# Tuning an antibody Fv against a Myroides DUF3887 protein

A helix-borne tyrosine, offering both an aromatic face and a hydroxyl, is the landmark of this site on a DUF3887 domain-containing protein from Myroides. All structures and binding changes described here were predicted; none was measured.

Target: MRKIFTILLMALAFVACKDTKQSKSLGDQRAGESVIGYYYSFVMSQQFDSIANYVDDDSFTDQQVADLLKVIKERKDSLGTVQSFKMTDWKLTEQNKKEKTKDFYFDYEVTYANKTTKERVFLERDGKELKISKIEFDVQ

Starting Fv: VH: EVQLQQSGPVLVKPGASVKISCKASGYTFTDYEIHWVRQSNGKSLEWIGRIDPEDDWTSYKHNFKDKASLTVDKSSSTAYMELHSLTSEDSAVYYCARQGFDYWGQGTTLTVSS VL: QAVVTQESALTTSPGETVTLTCRSSTGLISDLHGVNWVQEKPDHLFTGLIAGNSYRLPGVPARFSGSLIGDKAALTITGAQTEDEAIYFCALAMPPIVVFGGGTKLTVL

Structure prediction before any mutation:
């Protein structure tokens, strides 16, 4: 039994999938949606200090985190609050076998009070943890 | 019987570092993460971070990433938390807990006083 | 601006059913990671009760059950006993972090 105690109830559902490469792809989608879901939920609730937990420290300097938070606040000021978000697509974009990392993007339809737009959230899995490595706003 | 035994209370001055130990027994140490939590004012619980004893992987809440350093010694089934650059705001009771929060250490009281 | 909210205090009587709740300010409780419930008794004695919303941990009395009710996680004590007087915390997995509620003081009179 590895380390995912909270998965004791879920271990039975995932036992057959733990060690297959196809199952890892499905697990990656669910894990990515979970991380990004909490990110958007903190944006919606305007808990900006909590957002820093969701960005990758290797991808973001402290100044870059501050810049991202500034962009999020400016978007709230111009577009209104985020009302909802929905994943529309995702992709494994790179897998580095030497570093055992994976890169993804997830496309979200994000509904602000005044506008619906697409945002692309990039994630990097570095071992056991998925974190945001980049966000693109107003994607075509 | 699963037990997590922590080191005793610590009194230090501001700016010091301390290392709190958590010795595990009654189970296979490498099968479960060790989580660290602090309790301020006798009520509030704050999650600090976790360590996987199997491969030393760590994860921290962002505001603790420069405050705490988590390590393990597999040969003694002991987890450690080092706290750096202590201030009076760090005064609290610190707990180790096994993954799932089923078993907890008895707590280590840290007092930072000038 | 608490992220995870619990009742600050509840009072019940022996034999009664009482339900403690845990709510996220985000409204999102993932069934992938779930809510854990922990009991604190006097002298900092912490013991796990429930993992993954509803899994009763080994050795926990059957009167304790966990569930999701609407947008809340719930700990239900069916037939409360005087020894159940304690502080109860929920811990919400919000990967990559864990967030604790403020705790509910349960009094059994």
């Amino acid at each position: 039994m590895r380390k995912i105690f909270t998965i004791l109830l879920m271990a039975l559902a995932f036992v057959a999938c733990k060690d297959t490469k196809q199952s890892k792809s499905l697990g990656d989608q669910r894990a990515g949606e979970s991380v990004i879901g909490y990110y958007y939920s903190f944006v919606m609730s305007q808990q900006f200090d909590s957002i820093a937990n969701y960005v990758d420290d290797d991808s973001f300097t402290d100044q870059q985190v501050a810049d991202l938070l500034k962009v999020i606040k400016e978007r709230k000021d111009s577009l209104g609050t985020v009302q909802s978000f929905k994943m529309t697509d995702w992709k494994l974009t790179e897998q580095n076998k030497k570093e055992k990392t994976k890169d993804f993007y997830f496309d979200y339809e994000v509904t602000y009070a005044n506008k619906t737009t697409k945002e692309r959230v990039f994630l990097e899995r570095d071992g056991k943890e998925l974190k945001i490595s980049k966000i693109e706003f107003d994607v075509q | 019987e699963v037990q997590l035994q922590q080191s005793g209370p610590v009194l230090v001055k501001p700016g010091a570092s301390v290392k709190i130990s958590c010795k595990a027994s009654g189970y296979t140490f490498t099968d479960y993460e060790i989580h660290w939590v602090r309790q301020s004012n006798g009520k509030s619980l704050e999650w600090i971070g976790r360590i996987d004893p199997e491969d030393d992987w760590t994860s921290y809440k962002h505001n603790f990433k420069d405050k705490a350093s988590l390590t393990v010694d597999k040969s003694s089934s002991t987890a450690y938390m080092e706290l750096h650059s202590l201030t009076s705001e760090d005064s609290a009771v610190y707990y180790c807990a096994r993954q799932g929060f089923d078993y907890w250490g008895q707590g280590t009281t840290l007092t930072v006083s000038s | 601006q608490a992220v995870v909210t619990q009742e600050s205090a509840l009072t019940t009587s022996p034999g009664e059913t009482v339900t403690l709740t845990c709510r996220s300010s985000t409204g999102l409780i993932s069934d992938l990671h779930g809510v854990n419930w922990v009991q604190e008794k006097p002298d900092h004695l912490f013991t796990g009760l429930i993992a993954g919303n509803s899994y009763r941990l080994p050795g926990v009395p059957a009167r304790f059950s966990g569930s999701l009710i609407g947008d809340k996680a719930a700990l239900t004590i069916t037939g409360a006993q005087t020894e159940d007087e304690a502080i109860y915390f929920c811990a919400l997995a919000m990967p990559p972090i864990v967030v604790f509620g403020g705790g509910t003081k349960l009094t059994v009179l």

H: and L: mark the heavy and light chains, unprefixed residues belong to the target, and numbering is sequential along each chain. Initially, CDR-L1 and CDR-L3 surrounded that tyrosine, Y38, while CDR-H2 met K128 and E129.

## Trial 1: L:T26I + L:L32M

In CDR-L1, L:T26 rested against S41 and F42, and L:L32 against R30. The double mutant was predicted to outperform the start and became the best design so far.

In a shifted pose, both new side chains reached Y38, L:I26 made a backbone hydrogen bond to S41, and L:H33 hydrogen-bonded to Y38. Nonpolar cover for the ring plausibly helped.

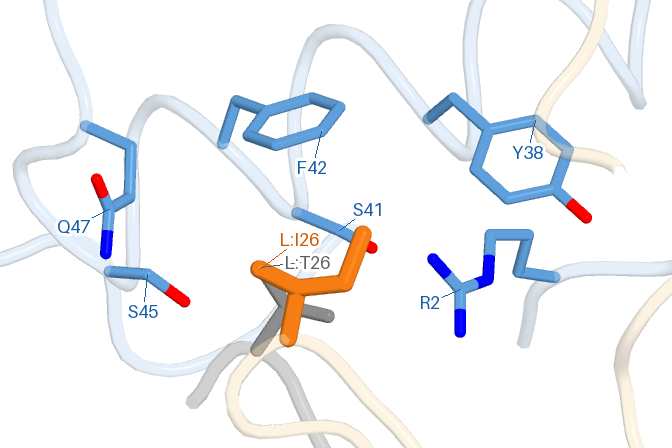
L:T26I near Y38, S41 and F42, with the old side chain gray, the new one orange and target residues blue. Dashes in these pictures mark polar contacts in a single prediction; only those that persist from model to model count as bonds in the text.

## Trial 2: H:D31E + L:Y55R

H:D31 in CDR-H1 grazed K18, and L:Y55 in CDR-L2 had no stable contact. Benchmarked against the best design so far, the variant ranked about equally for predicted binding and was dropped.

Neither replacement engaged the target, probably explaining the indifference.

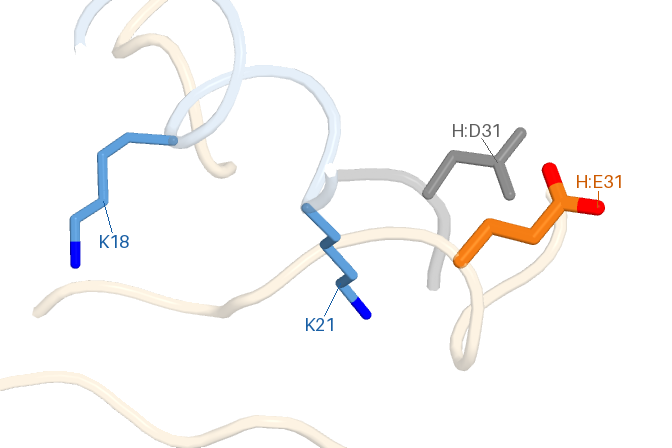
H:D31E with K18 and K21.

## Trial 3: L:M32Y + L:I97D

L:M32 lay against Y38, and L:I97 in CDR-L3 against N53. The modelled variant performed far worse than the best design so far and was discarded.

No reliable pose emerged. Burying a carboxylate at L:97 could be costly, though the bulkier tyrosine might also be responsible.

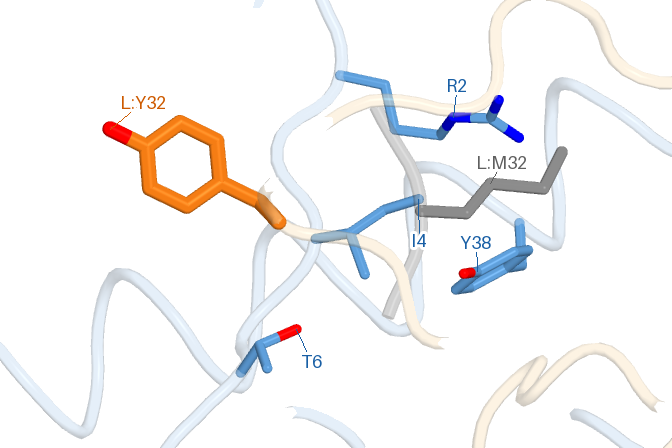
L:M32Y laid onto the earlier pose, with R2, I4, T6 and Y38.

## Trial 4: H:Q99E + L:I26T

H:Q99 in CDR-H3 brushed V15 and A16, while L:I26 covered Y38, S41 and F42. The computed binding verdict was unfavorable, so neither mutation stayed.

H:E99 only skimmed R2 and I4. Threonine lost Y38 and the backbone bond to S41, and L:M32 and L:H33 also let go of Y38. That suggests isoleucine mattered, without isolating it.

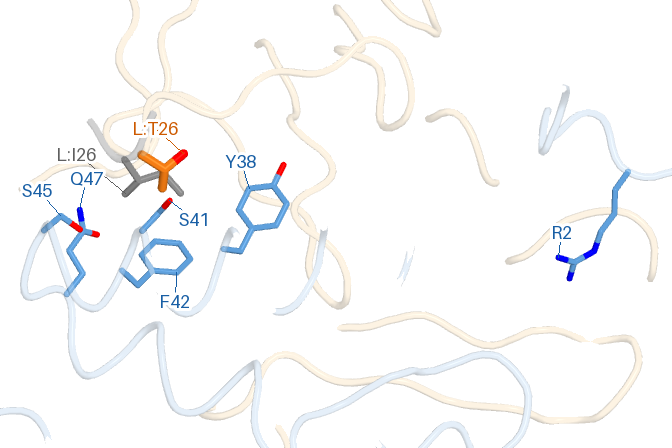
L:I26T with Y38, S41 and F42.

## Trial 5: L:L28F + L:Y55I

Neither L:L28 in CDR-L1 nor L:Y55 held a steady contact. With these mutations, predicted binding appeared essentially unaffected, and they were set aside.

L:I55 stayed unengaged. L:F28 settled on G37 and Y38, but L:M32 and L:H33 lost Y38, so gains and losses may have cancelled.

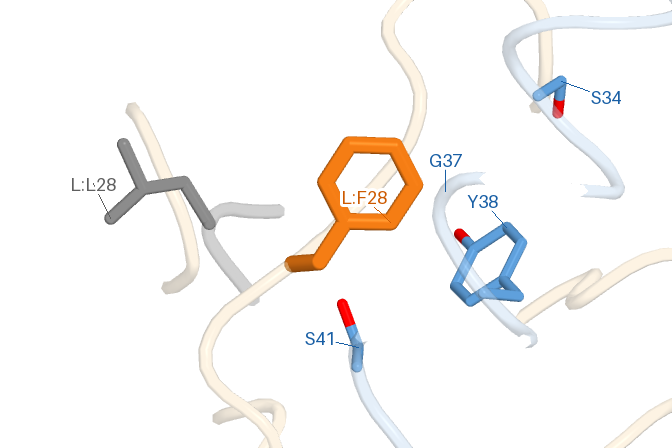
L:L28F beside G37 and Y38, with the old binder laid onto the new pose.

## Trial 6: L:A93I + L:M94L

In CDR-L3, the L:A93 backbone hydrogen-bonded to Y38. L:M94 packed against Y38 and F42, its backbone bonding to Y54. The binder bearing both mutations underperformed the best design so far in prediction and was rejected.

Leucine preserved methionine's contacts, but L:I93 lost the backbone bond, and L:M32 and L:H33 left Y38. A branched side chain may crowd this spot.

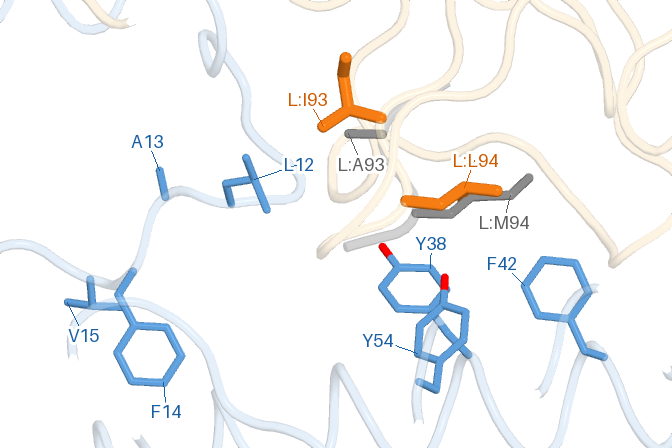
L:A93I + L:M94L with Y38, F42 and Y54.

## Trial 7: L:Y55N + L:I97V

L:Y55 was unengaged, and L:I97 leaned on N53. The variant ranked about level with the best design so far for computed binding and was not kept.

L:N55 just grazed L12. Valine still reached N53, so isoleucine's extra carbon seemed dispensable.

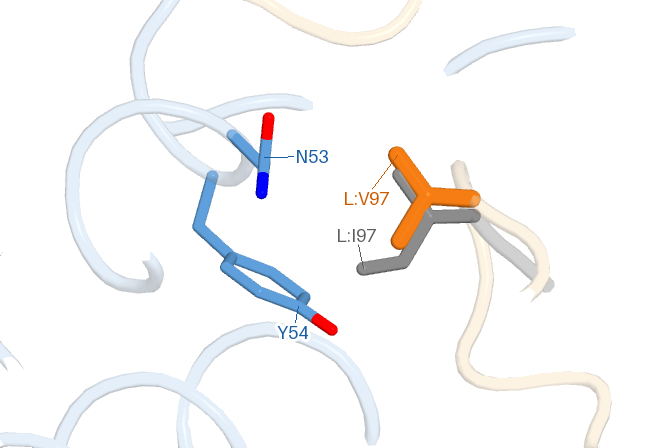
L:I97V with N53 and Y54.

## Trial 8: L:P95G + L:P96N

In CDR-L3, L:P95 sat on Y38, and L:P96 on Y54, E129 and K131. This variant was predicted to perform better than the best design so far and replaced it.

L:G95 hardly touched Y38, but L:N96 retained Y54 and E129 and hydrogen-bonded to the L130 backbone. Removing the rigid prolines may have let the loop settle, with the amide supplying a bond that proline cannot donate.

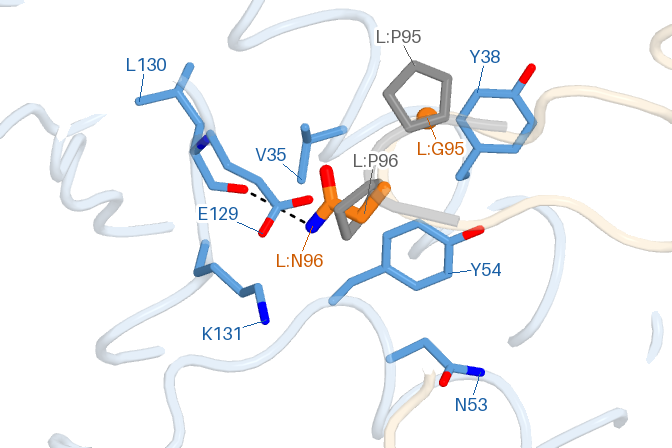
L:P95G + L:P96N with Y38, Y54, E129 and L130.

## Trial 9: L:L28T + L:G34A

Neither CDR-L1 residue had a lasting target contact. The predicted binding verdict was neutral, and the pair was dropped.

L:T28 found no partner. L:A34 touched F14, a gain perhaps offset by losing the hydrogen bond between L:H33 and Y38.

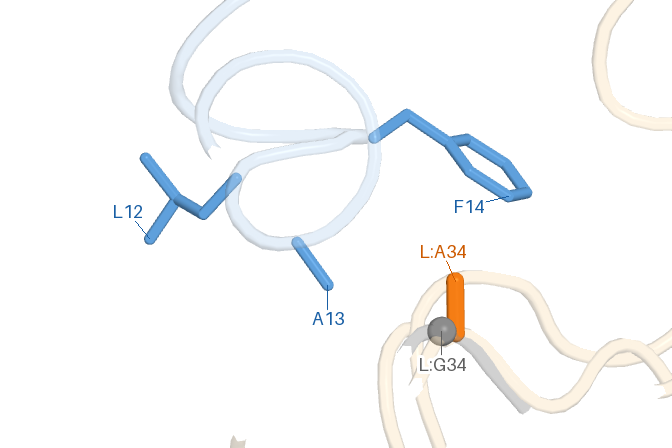
L:G34A with L12, A13 and F14.

## Trial 10: L:N53H + L:A93G + L:G95K + L:I97W

L:N53 in CDR-L2 was unengaged, L:A93 and L:G95 now only brushed Y38, and L:I97 rested on N53. With all four mutations, modelled binding appeared enhanced, making this the best design so far.

L:H53 remained free, while L:G93 restored the backbone bond to Y38. L:K95 lay along S34, V35 and Y38, presumably using its hydrocarbon stem. L:W97 spread across F42, S50, N53 and Y54, hydrogen-bonding to Y54. Fuller coverage of this aromatic patch probably helped, though the credit cannot be divided.

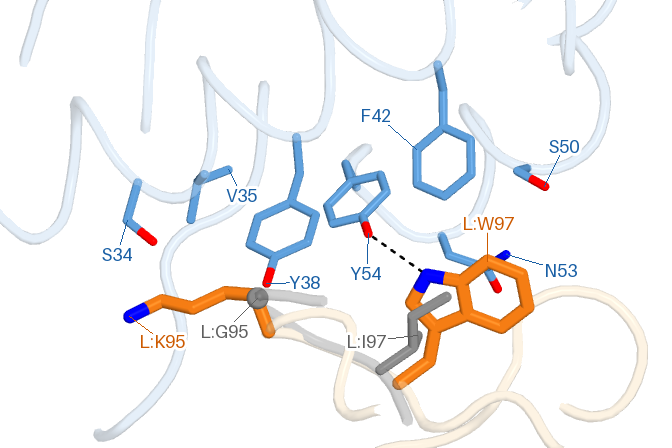
L:G95K + L:I97W with S34, V35, Y38, F42, N53 and Y54.

## Trial 11: H:D31T + L:K95G

H:D31 had no steady partner, whereas L:K95 covered S34, V35 and Y38. The binder bearing this pair was predicted to fall far below the best design so far and was discarded.

It had no convincing pose. Lost lysine packing is the likelier cause, although glycine had been acceptable in the earlier loop.

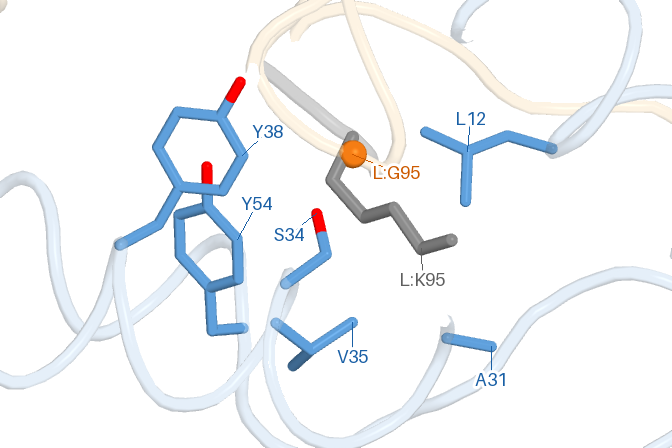
L:K95G with S34, V35 and Y38.

## Trial 12: H:D55W + L:M94V + L:K95V

H:D55 in CDR-H2 formed a salt bridge with K128. L:M94 touched Y38 and bonded to Y54 through its backbone, and L:K95 lined the helix. Against the best design so far, the variant ranked far lower for predicted binding and was rejected.

No pose could be trusted. Tryptophan cannot form the salt bridge, and short, branched valines may lack the necessary reach.

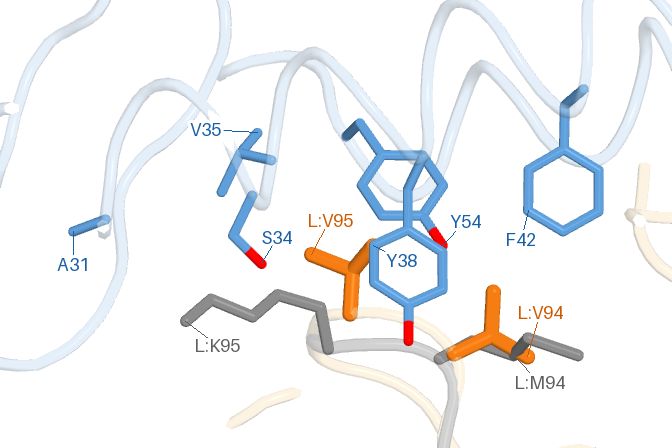
L:M94V + L:K95V laid onto the earlier pose, with S34, V35, Y38 and Y54.

## Trial 13: L:S30E + L:V35T + L:Y55D

None of these CDR-L1 and CDR-L2 residues steadily touched the target. The modelled variant performed better than the best design so far and took its place.

The replacements made no stable contacts either. The pose shifted and L:H33 regained its hydrogen bond to Y38, but the contacts do not explain how the mutations helped.

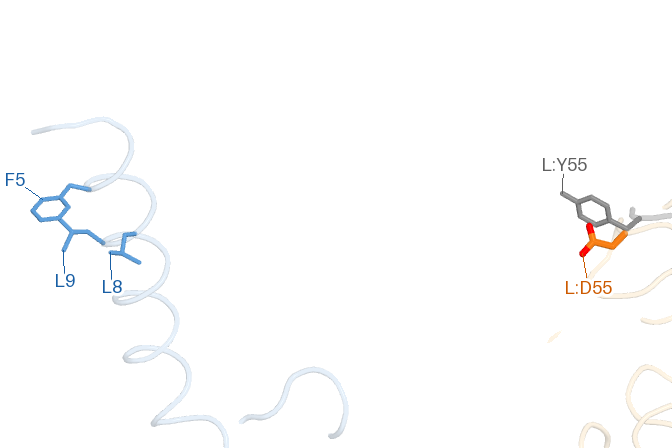
L:Y55D with F5, L8 and L9.

## Trial 14: H:R50H + H:W57Y + L:K95G + L:N96S

In CDR-H2, H:R50 formed a salt bridge with E129, and H:W57 lay on K128 and E129. L:K95 lined the helix, while L:N96 touched Y54, E129 and K131 and bonded to L130. The computed binding verdict was unfavorable, so nothing carried forward.

H:Y57 kept tryptophan's partners, but H:H50 lost the bridge, L:G95 only skimmed Y38, and L:S96 retained just Y54. Shorter side chains probably left gaps. A pose survived, however, so glycine at L:95 may not fully explain trial 11.

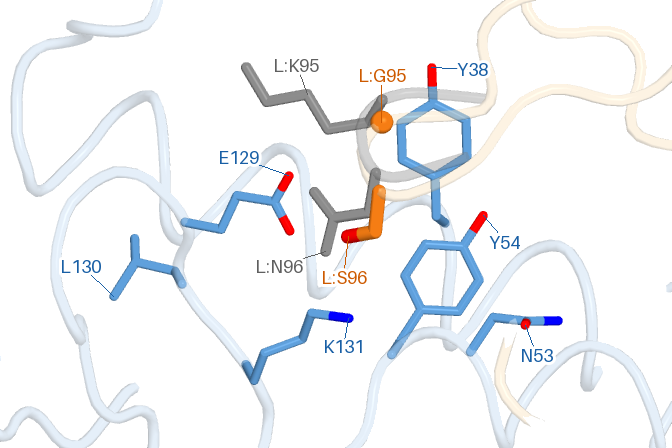
L:K95G + L:N96S with Y38, Y54, E129 and L130, the old binder laid onto the new pose.

## Trial 15: H:R50K + L:G93R + L:N96D + L:W97D

H:R50 paired with E129, L:G93 bonded to Y38, L:N96 bonded to L130, and L:W97 covered F42, S50, N53 and Y54. With these mutations, predicted binding appeared greatly diminished, and they were discarded.

No credible pose remained. Arginine may crowd L:93, aspartate at L:96 could repel E129, and aspartate at L:97 replaces a broad aromatic surface with charge.

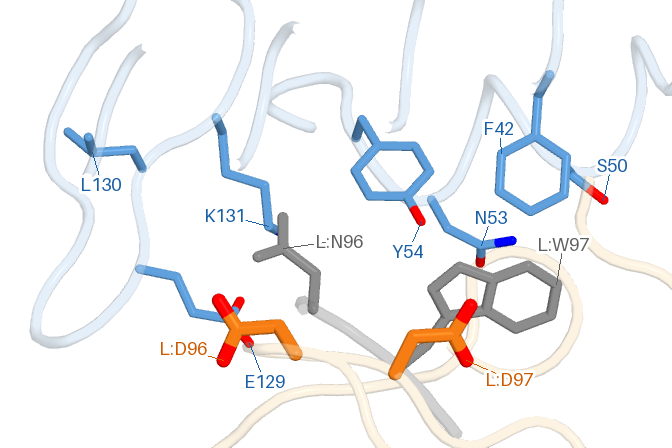
L:N96D + L:W97D laid onto the earlier pose, with F42, Y54, E129 and L130.

## What the predictions favor

The trial 13 design was best overall, with far better predicted binding than the start and a confidently modelled interface.

Final Fv: VH: EVQLQQSGPVLVKPGASVKISCKASGYTFTDYEIHWVRQSNGKSLEWIGRIDPEDDWTSYKHNFKDKASLTVDKSSSTAYMELHSLTSEDSAVYYCARQGFDYWGQGTTLTVSS VL: QAVVTQESALTTSPGETVTLTCRSSIGLIEDMHGTNWVQEKPDHLFTGLIAGHSDRLPGVPARFSGSLIGDKAALTITGAQTEDEAIYFCALGMKNWVVFGGGTKLTVL

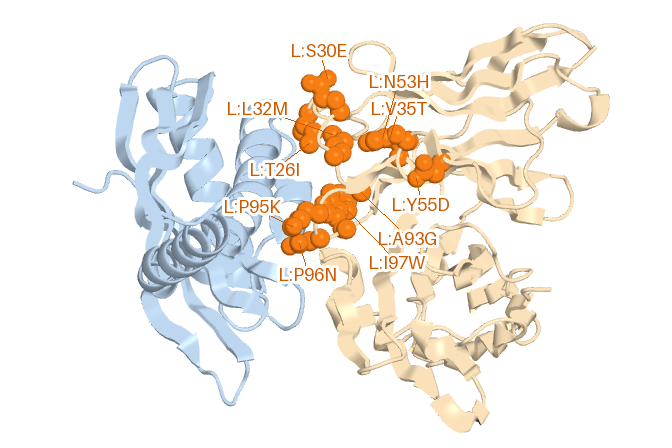
The final complex, with the target pale blue, the binder pale orange and side chains differing from the start as orange spheres.

The predictions favor enclosing Y38, F42 and Y54 with isoleucine at L:26, methionine at L:94, a long lysine at L:95 and tryptophan at L:97. They also favor a small residue at L:93, whose backbone bonds to Y38, and asparagine at L:96 to reach the L130 backbone. CDR-H2 supplies complementary charges, H:R50 for E129 and H:D52 and H:D55 for K128, with an aromatic at H:57 alongside.

Bulk at L:93, short residues at L:95 in the final loop, aspartate at L:97 and loss of those salt bridges all accompanied weaker predicted binding. They are best avoided, though each was tested only alongside other mutations.